# Fitting an antibody to a peroxiredoxin

The surface this antibody covers, on a peroxiredoxin from Spirosomataceae, is a patch of helices and neighbouring loops where hydrophobic side chains mix with polar and charged ones. All structures and binding outcomes here are computed predictions, not laboratory measurements.

The target sequence: MQTKKIEPSSGNGLKSFRPKALQASNTAPDFTILKANGSWQKLPETLENLPYFKLSQLIRLRPLVLSFYSPSWSSYGDIHLELLQKAHKRIKDIGAEILILTNVGPENLSRLTQKYKLSINICYDQNNQIARSFGIFSENYPIWKRTTGISEQVPLPATYIIMPNRLIIHDFVDEDFDNFFSIRELEAFIKVYLRN

The starting heavy and light variable domains: VH: QVQLVQSGAEVKKPGASVKVSCKGSGYTFTKYLIHWVRQAPGQRLEWIGEIYVGEGLPRYNQKFKGRVTLTVDISASTAYMELSSLRSEDTAVYYCARYRPVYGPDQIWGQGTLVTVSS VL: DVVMTQSPLSLPVTPGEPASISCRSSQSFLDRLNPNGLNWYLQKPGQSPQLLIYGISNRASGVPDRFSGSGSGTDFTLKISRVEAEDVGVYYCMQHEFGTSTFGQGTKVEIK

In silico complex, binder last:
């Protein structure tokens, strides 16, 4: 299921469309990834010389943990990255990969990678377009502003497990910036898939 | 009711250790951070550290690294701060707090635990 | 570590008049991408600290609009447009931008 549009039943200007975040059982959009927009620790051989590729090409052989991040999340963002780094080795050991999507442009990715010593694939989500397609960003319905003091355009915290056929088998979305994803839950869902 | 309830006051001798508990209720304990802050008499607030309960992931103020250990008991919904090699300057009220790292209006503070270090 | 320095440390006030408290960071927030990790707290006598301002300039729930925060880089300010008797206590700034949290020394606000 794509982001569900809630059609207004009243006149113009009095309602706005609240995006609905994608959930487990939905199909992830087959979004386009520009290679120049990412800092890649390792890509599949077939993709290394392509200027762009689709999500489906990236995840053809292994499940993907897809996680959104923004440095504008301040302490929340720092903890989120630390959890992803702690999870990275554990998730790779059980046969999945991690990709971080961020609203920070390629010129600043090297600064992020160096500062946090990231060993995880990370990619710029230009204009939050991928986040929008997951229903976790809307400039016209800025959920993050309702509960935070963040003035920048940021995605909501979200972490998904996406199978090679783009089926989402697990979702974590936090509209209030109160919670973090669970590494244990990620592992459990991936292991169930790999046993079956 | 979201609450953090701390253990009672302690009197310790120099060189001893103290372990302060902080029990959370009214919310999902594993999804949040617990911060530890102390305040000596007449002094500023001083951040000791924090722990993400779900993964037991602590961060410490360097001043206390090596003397402080933050832990959690998920089944008891309780966080602990242990401070070792106590000195008289460690006399303070110790607070736990559930603090939102992304700038929400919500903060829940424990009532504080007085730890007195004297010979 | 990041040091937060408040000024003044003691601020006697007359009710009805404005008050201003400065907080200076030893490390520039501009070193971070899109920084906002600066809070202000009020600790009334005998109480736990209470959040006033988060994200540099946003009022916490229930905080009157006479309180405002501003700043960038190394310099941050809390303003009270018209002080009331209930505003007495010790005000702290706190940074949580650089992976740890650090409080300022506190500013004691009391009625003159």
């Amino acid at each position: 299921m794509q982001t569900k549009k809630i059609e207004p039943s009243s006149g113009n200007g009095l309602k706005s469309f609240r995006p609905k975040a994608l959930q487990a059982s939905n199909t992830a959009p087959d979004f386009t990834i520009l290679k120049a927009n990412g800092s890649w620790q390792k890509l599949p051989e077939t993709l290394e010389n392509l200027p762009y590729f689709k999500l489906s090409q990236l995840i053809r052989l292994r499940p993907l943990v897809l996680s959104f991040y923004s440095p504008s999340w301040s302490s929340y963002g720092d903890i989120h990255l630390e959890l992803l780094q702690k999870a990275h080795k554990r998730i790779k050991d059980i046969g999945a990969e991690i990709l971080i999507l961020t609203n920070v442009g390629p010129e600043n990715l090297s600064r992020l990678t160096q500062k946090y010593k990231l060993s995880i694939n990370i990619c710029y989500d230009q204009n939050n377009q991928i986040a929008r397609s997951f229903g976790i960003f809307s400039e016209n319905y800025p959920i993050w502003k309702r509960t935070t003091g963040i003035s920048e355009q940021v995605p909501l915290p979200a972490t998904y497990i996406i199978m090679p056929n783009r089926l989402i088998i697990h979702d974590f979305v936090d509209e209030d910036f109160d919670n973090f994803f669970s590494i244990r839950e990620l592992e459990a869902f991936i292991k169930v898939y790999l046993r079956n | 009711q979201v609450q953090l309830v701390q253990s009672g006051a302690e009197v310790k001798k120099p060189g001893a250790s103290v372990k302060v508990s902080c029990k959370g209720s009214g919310y999902t304990f594993t999804k949040y951070l617990i911060h530890w802050v102390r305040q000596a008499p007449g002094q500023r607030l001083e951040w000791i550290g924090e722990i993400y309960v779900g993964e037991g992931l602590p961060r410490y103020n360097q001043k206390f690294k090596g003397r402080v250990t933050l832990t959690v008991d998920i089944s008891a919904s309780t966080a602990y701060m242990e401070l070792s090699s106590l000195r008289s300057e460690d006399t303070a009220v110790y607070y736990c707090a559930r603090y939102r790292p992304v700038y929400g209006p919500d903060q829940i503070w424990g009532q504080g635990t007085l730890v007195t270090v004297s010979s | 570590d990041v040091v937060m320095t408040q000024s003044p440390l003691s601020l006697p006030v007359t009710p009805g008049e404005p008050a201003s408290i400065s907080c200076r960071s030893s490390q520039s927030f501009l070193d971070r991408l899109n920084p906002n990790g600066l809070n202000w707290y009020l600790q009334k006598p005998g109480q736990s600290p209470q959040l006033l301002i988060y994200g540099i300039s946003n009022r916490a729930s229930g905080v009157p609009d006479r309180f405002s925060g501003s700043g960038s880089g190394t310099d941050f300010t809390l303003k009270i447009s018209r002080v009331e008797a209930e505003d007495v206590g010790v005000y702290y700034c706190m940074q949580h931008e650089f992976g740890t949290s650090t409080f300022g020394q506190g500013t004691k606000v009391e009625i003159k």

Numbering runs sequentially along each chain, and antibody residues are marked heavy or light. Each trial mutates the best design so far, called the reference.

## The third loops of both chains

Should light Phe98Leu be considered a downgrade from the starting design? No, it is a large predicted upgrade and becomes the reference. The phenylalanine in CDR-L3 has no steady contact, whereas leucine rests against target Lys115 and Tyr116. Across the interface, heavy Pro101 gains backbone hydrogen bonds to target Ser74 and Ser75. The smaller, branched side chain may let the whole antibody settle more comfortably.

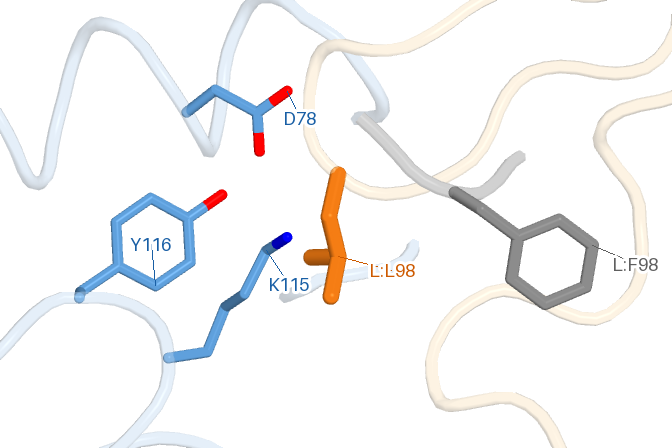
Light Phe98Leu, with the old side chain in gray, the new in orange, and target Asp78, Lys115 and Tyr116 in blue. Only one of the repeated predictions is pictured each time, with dashes for its possible hydrogen bonds; the discussion ignores those that don't recur across predictions.

How does heavy Tyr103Pro rank against the reference? Above it in predicted binding, so it is carried forward. The tyrosine in CDR-H3 engages only target Ser74. Proline gives up a hydrogen bond there but still touches the serine, reaches target Ile150 and bonds backbone to backbone with target Gly149. Its rigid ring plausibly holds the loop in a shape that suits this pairing.

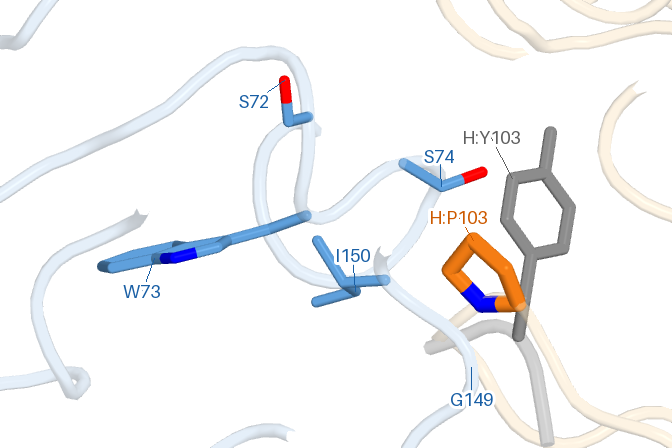
Heavy Tyr103Pro beside target Ser74, Gly149 and Ile150.

## The heavy loops and the light-chain flank

Would heavy Glu55Tyr be preferred over the reference? No, neither is predicted to bind better, and the reference stays. The glutamate in CDR-H2 only grazes target Leu83, while tyrosine lies against both Leu83 and Phe180. An aromatic ring seems a natural partner for these hydrophobic residues, but the added contact brings no clear benefit alone.

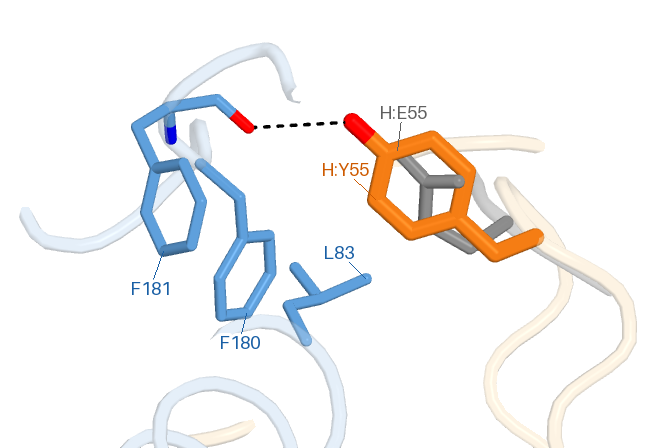
Heavy Glu55Tyr beside target Leu83, Phe180 and Phe181.

In which direction does heavy Gly104Asn push predicted binding? Nowhere, so glycine stays. Glycine brushes target Gly149, and asparagine makes a backbone hydrogen bond with target Thr148. Meanwhile, heavy Pro103 loses its bond to target Gly149, so the loop may simply be trading one attachment for another.

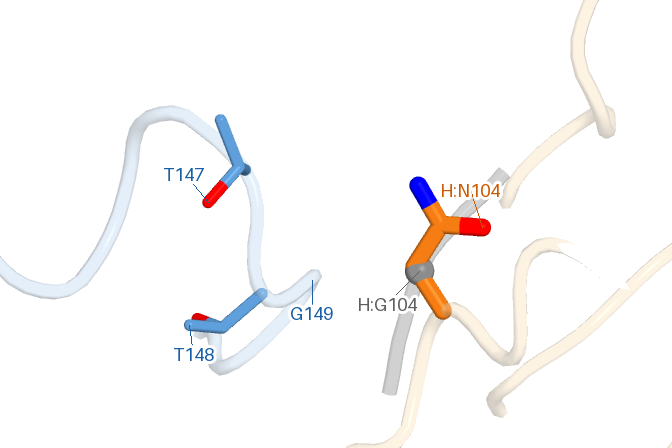
Heavy Gly104Asn beside target Thr147, Thr148 and Gly149.

Is heavy Glu55Tyr together with light Asp31Gln a downgrade? No, the pair is a predicted upgrade, and both mutations enter the reference. The tyrosine again covers target Leu83 and Phe180, while the glutamine in CDR-L1 keeps the backbone hydrogen bond that aspartate makes to target Arg111. Since the tyrosine alone ties, the glutamine appears to contribute, either independently or in combination. Its contacts do not reveal how.

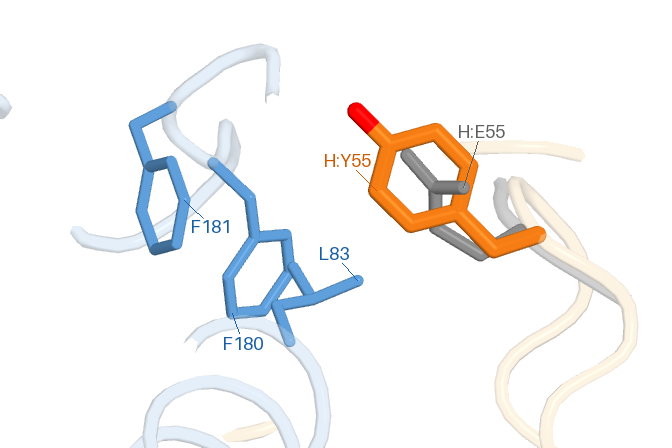
Heavy Glu55Tyr in the paired variant, beside target Leu83, Phe180 and Phe181.

Where does the reversal light Leu98Phe rank? Far below the reference in predicted binding, so leucine stays. Packing against target Lys115 and Tyr116 dwindles to a glancing touch on the lysine. This agrees with the first trial and suggests that shape matters here, since both side chains are hydrophobic.

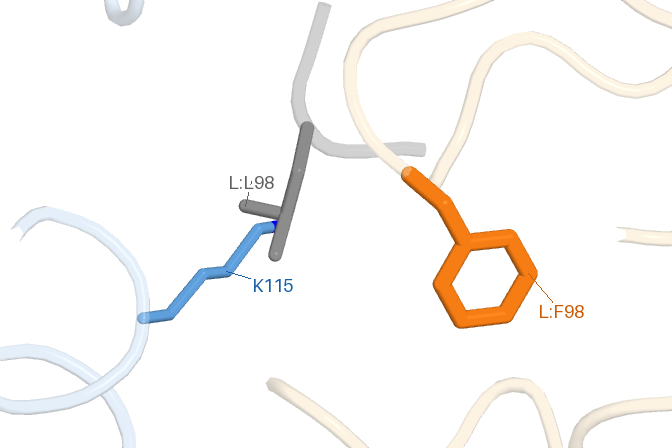
Light Leu98Phe beside target Lys115.

Would light Gln31Glu be preferred for engaging the target? No, the two are predicted to bind about equally, and glutamine stays. The hydrogen bond to target Arg111 uses the antibody backbone and survives the swap. Glutamate restores a negative charge without evident cost, so charge removal is an unlikely explanation for the earlier paired gain.

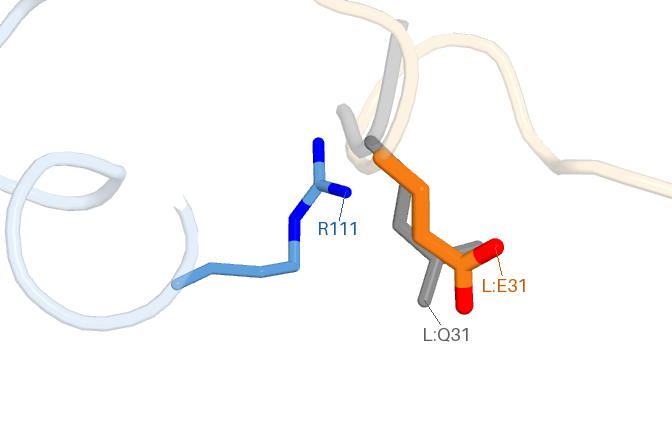
Light Gln31Glu beside target Arg111.

## Hydrophobic contacts of the heavy chain

Which way does heavy Val102Ile move predicted binding? It stays put, and valine is retained. Both side chains contact target Thr148 and Phe177, but the larger isoleucine meets target Trp73 in place of Tyr76. Next door, heavy Pro103 loses its hold on target Gly149 and Ile150, a loss perhaps offset by new packing from heavy Leu33 and Leu57.

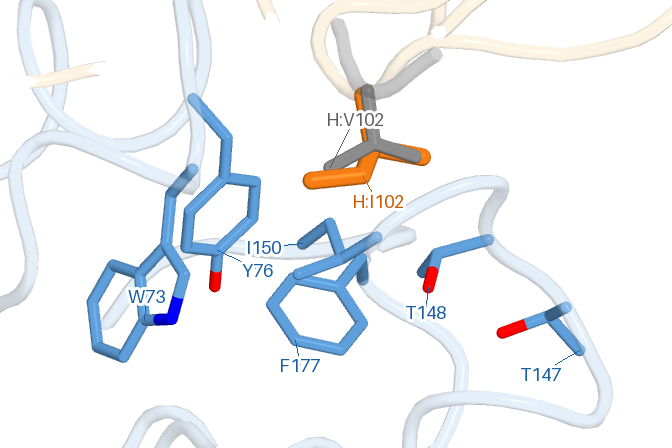
Heavy Val102Ile among target Trp73, Tyr76, Thr148 and Phe177.

Should heavy Leu33Ile with heavy Tyr99Phe count as a downgrade? No, it is predicted to be a lateral move, and neither mutation is kept. Isoleucine sits against target Ile79, which leucine only skims, while neither aromatic residue at heavy position 99 has a lasting target contact. These conservative swaps seem to be tolerated together.

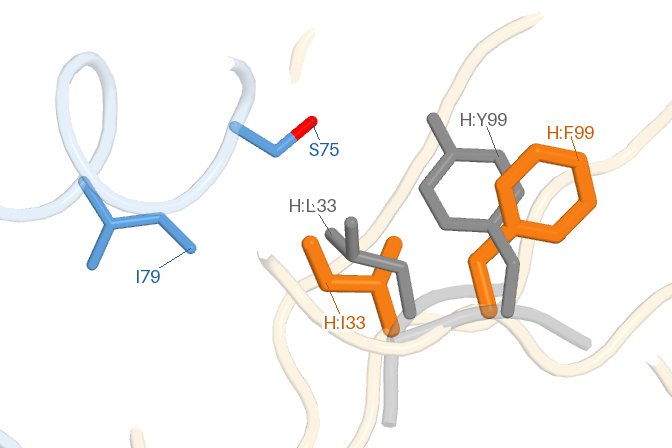
Heavy Leu33Ile and Tyr99Phe, with target Ser75 and Ile79.

How does heavy Tyr52Gln rank against the reference? Level in predicted binding, so tyrosine stays. Glutamine contacts the same target residues, Ile79 and Phe180. Its methylene groups may supply enough packing surface to stand in for the ring.

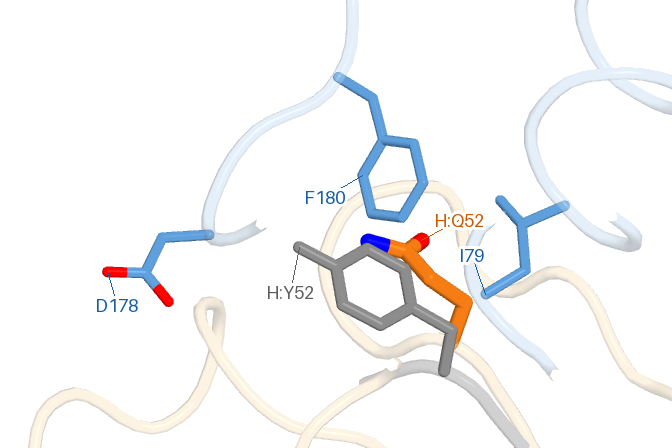
Heavy Tyr52Gln beside target Ile79, Asp178 and Phe180.

## Along the first light-chain loop

Would light Asn34Gly be the preferred binder? No, the prediction favors neither version, and asparagine stays. The asparagine nestles against target Pro71 and Ser72 and hydrogen-bonds to Ser74, whereas glycine merely brushes target Glu152. Neighbours may compensate: light Leu30 picks up target Pro71, and light Asn36 bonds to the backbone of target Ser72.

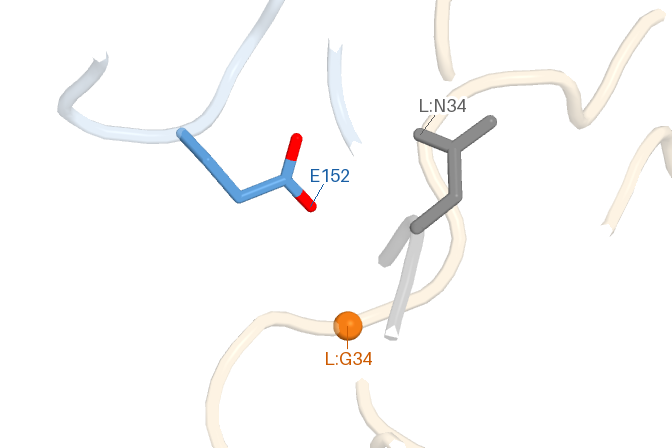
Light Asn34Gly beside target Glu152.

In which direction do light Asn36Leu and light Gly99Pro together push predicted binding? Downward, so both are dropped. The asparagine contacts target Ile150 and hydrogen-bonds to the backbone of Ser151, while leucine, which has no polar side-chain group, lies against target Ser72 and Ser74 instead. Proline, which lacks a backbone NH, loses the glycine's hydrogen bond to target Asp78. Either loss could matter, and this trial cannot separate them.

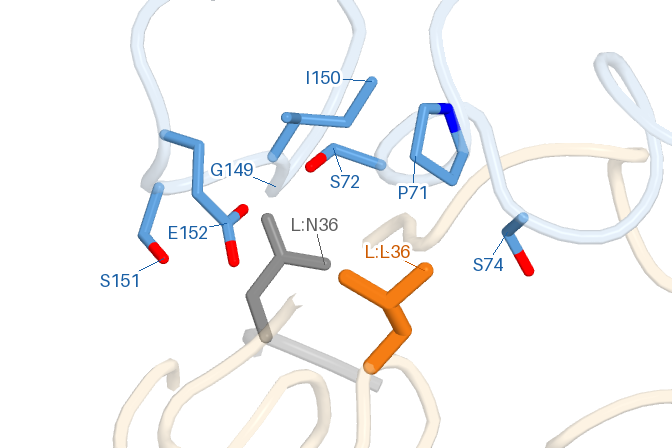
Light Asn36Leu among target Ser72, Ser74, Ile150 and Ser151.

Is heavy Tyr55Trp with light Asn36His a downgrade? Yes, it is predicted to bind worse, and the reference stands. Tryptophan keeps the tyrosine's contacts with target Leu83 and Phe180. Histidine leaves target Ile150 and Ser151 to touch and hydrogen-bond with Glu152. Both variants that replace light Asn36 fare worse, which suggests its contacts are valuable, though each carries a second mutation that could be responsible.

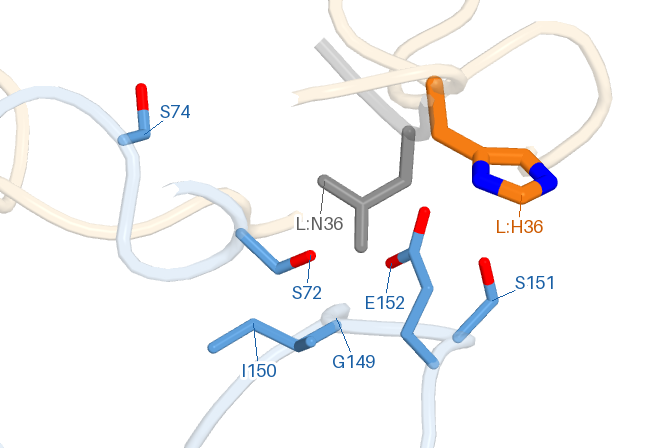
Light Asn36His beside target Ile150, Ser151 and Glu152.

Where does light Arg32Gly rank? Level with the reference in predicted binding, so arginine stays. Although it forms a salt bridge with target Asp78 in the starting design, in the reference it only grazes target Arg111, so there is probably little to lose. Glycine makes no steady contact. Target Arg111 loses its hydrogen bond with light Gln31 but gains packing from light Leu30.

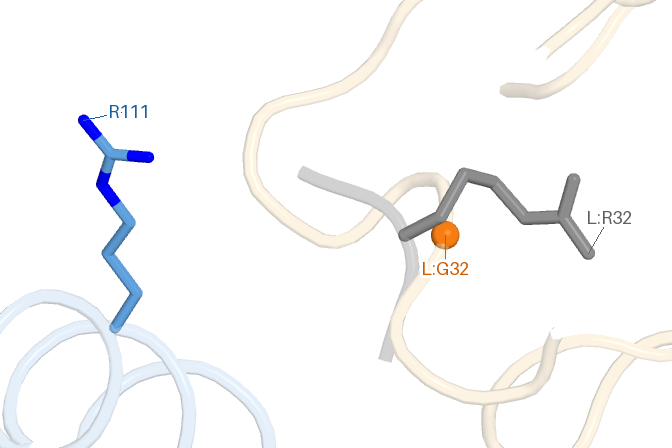
Light Arg32Gly beside target Arg111.

## The whole interface

The best design carries heavy Glu55Tyr and Tyr103Pro with light Asp31Gln and Phe98Leu. It is predicted to bind far better than the start, and its interface is modelled with confidence.

Its sequence: VH: QVQLVQSGAEVKKPGASVKVSCKGSGYTFTKYLIHWVRQAPGQRLEWIGEIYVGYGLPRYNQKFKGRVTLTVDISASTAYMELSSLRSEDTAVYYCARYRPVPGPDQIWGQGTLVTVSS VL: DVVMTQSPLSLPVTPGEPASISCRSSQSFLQRLNPNGLNWYLQKPGQSPQLLIYGISNRASGVPDRFSGSGSGTDFTLKISRVEAEDVGVYYCMQHELGTSTFGQGTKVEIK

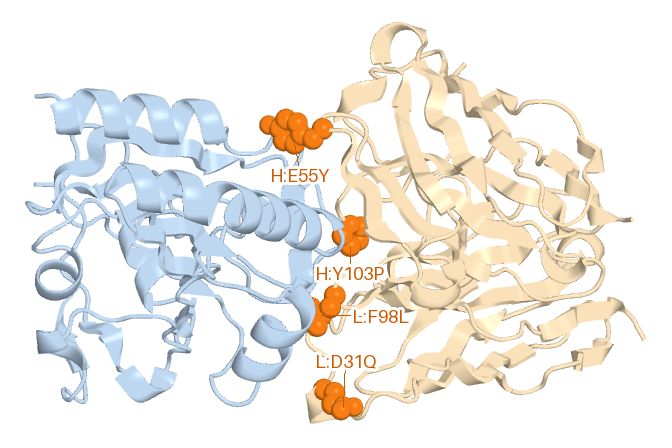
The final complex, with the target in pale blue, the antibody in pale orange and the side chains that differ from the start as orange spheres.

So what does this target want? The predictions most clearly favor leucine at light position 98, against target Lys115 and Tyr116. They also favor proline at heavy position 103, in a compact CDR-H3 stretch where heavy Pro101, Val102 and Pro103 combine backbone hydrogen bonds with packing against target Tyr76, Ile150 and Phe177. Heavy Tyr55, covering target Leu83 and Phe180, is favored when accompanied by light Gln31.

The predictions leave room for the substitutions tried at heavy positions 33, 52, 99, 102 and 104, and even for glycine at light position 32 or 34, though none brings a gain. They argue strongly against phenylalanine at light position 98. More tentatively, they favor keeping the small, polar light Asn36 and the flexible light Gly99, and avoiding replacements that break their hydrogen bonds to target Ser151 and Asp78.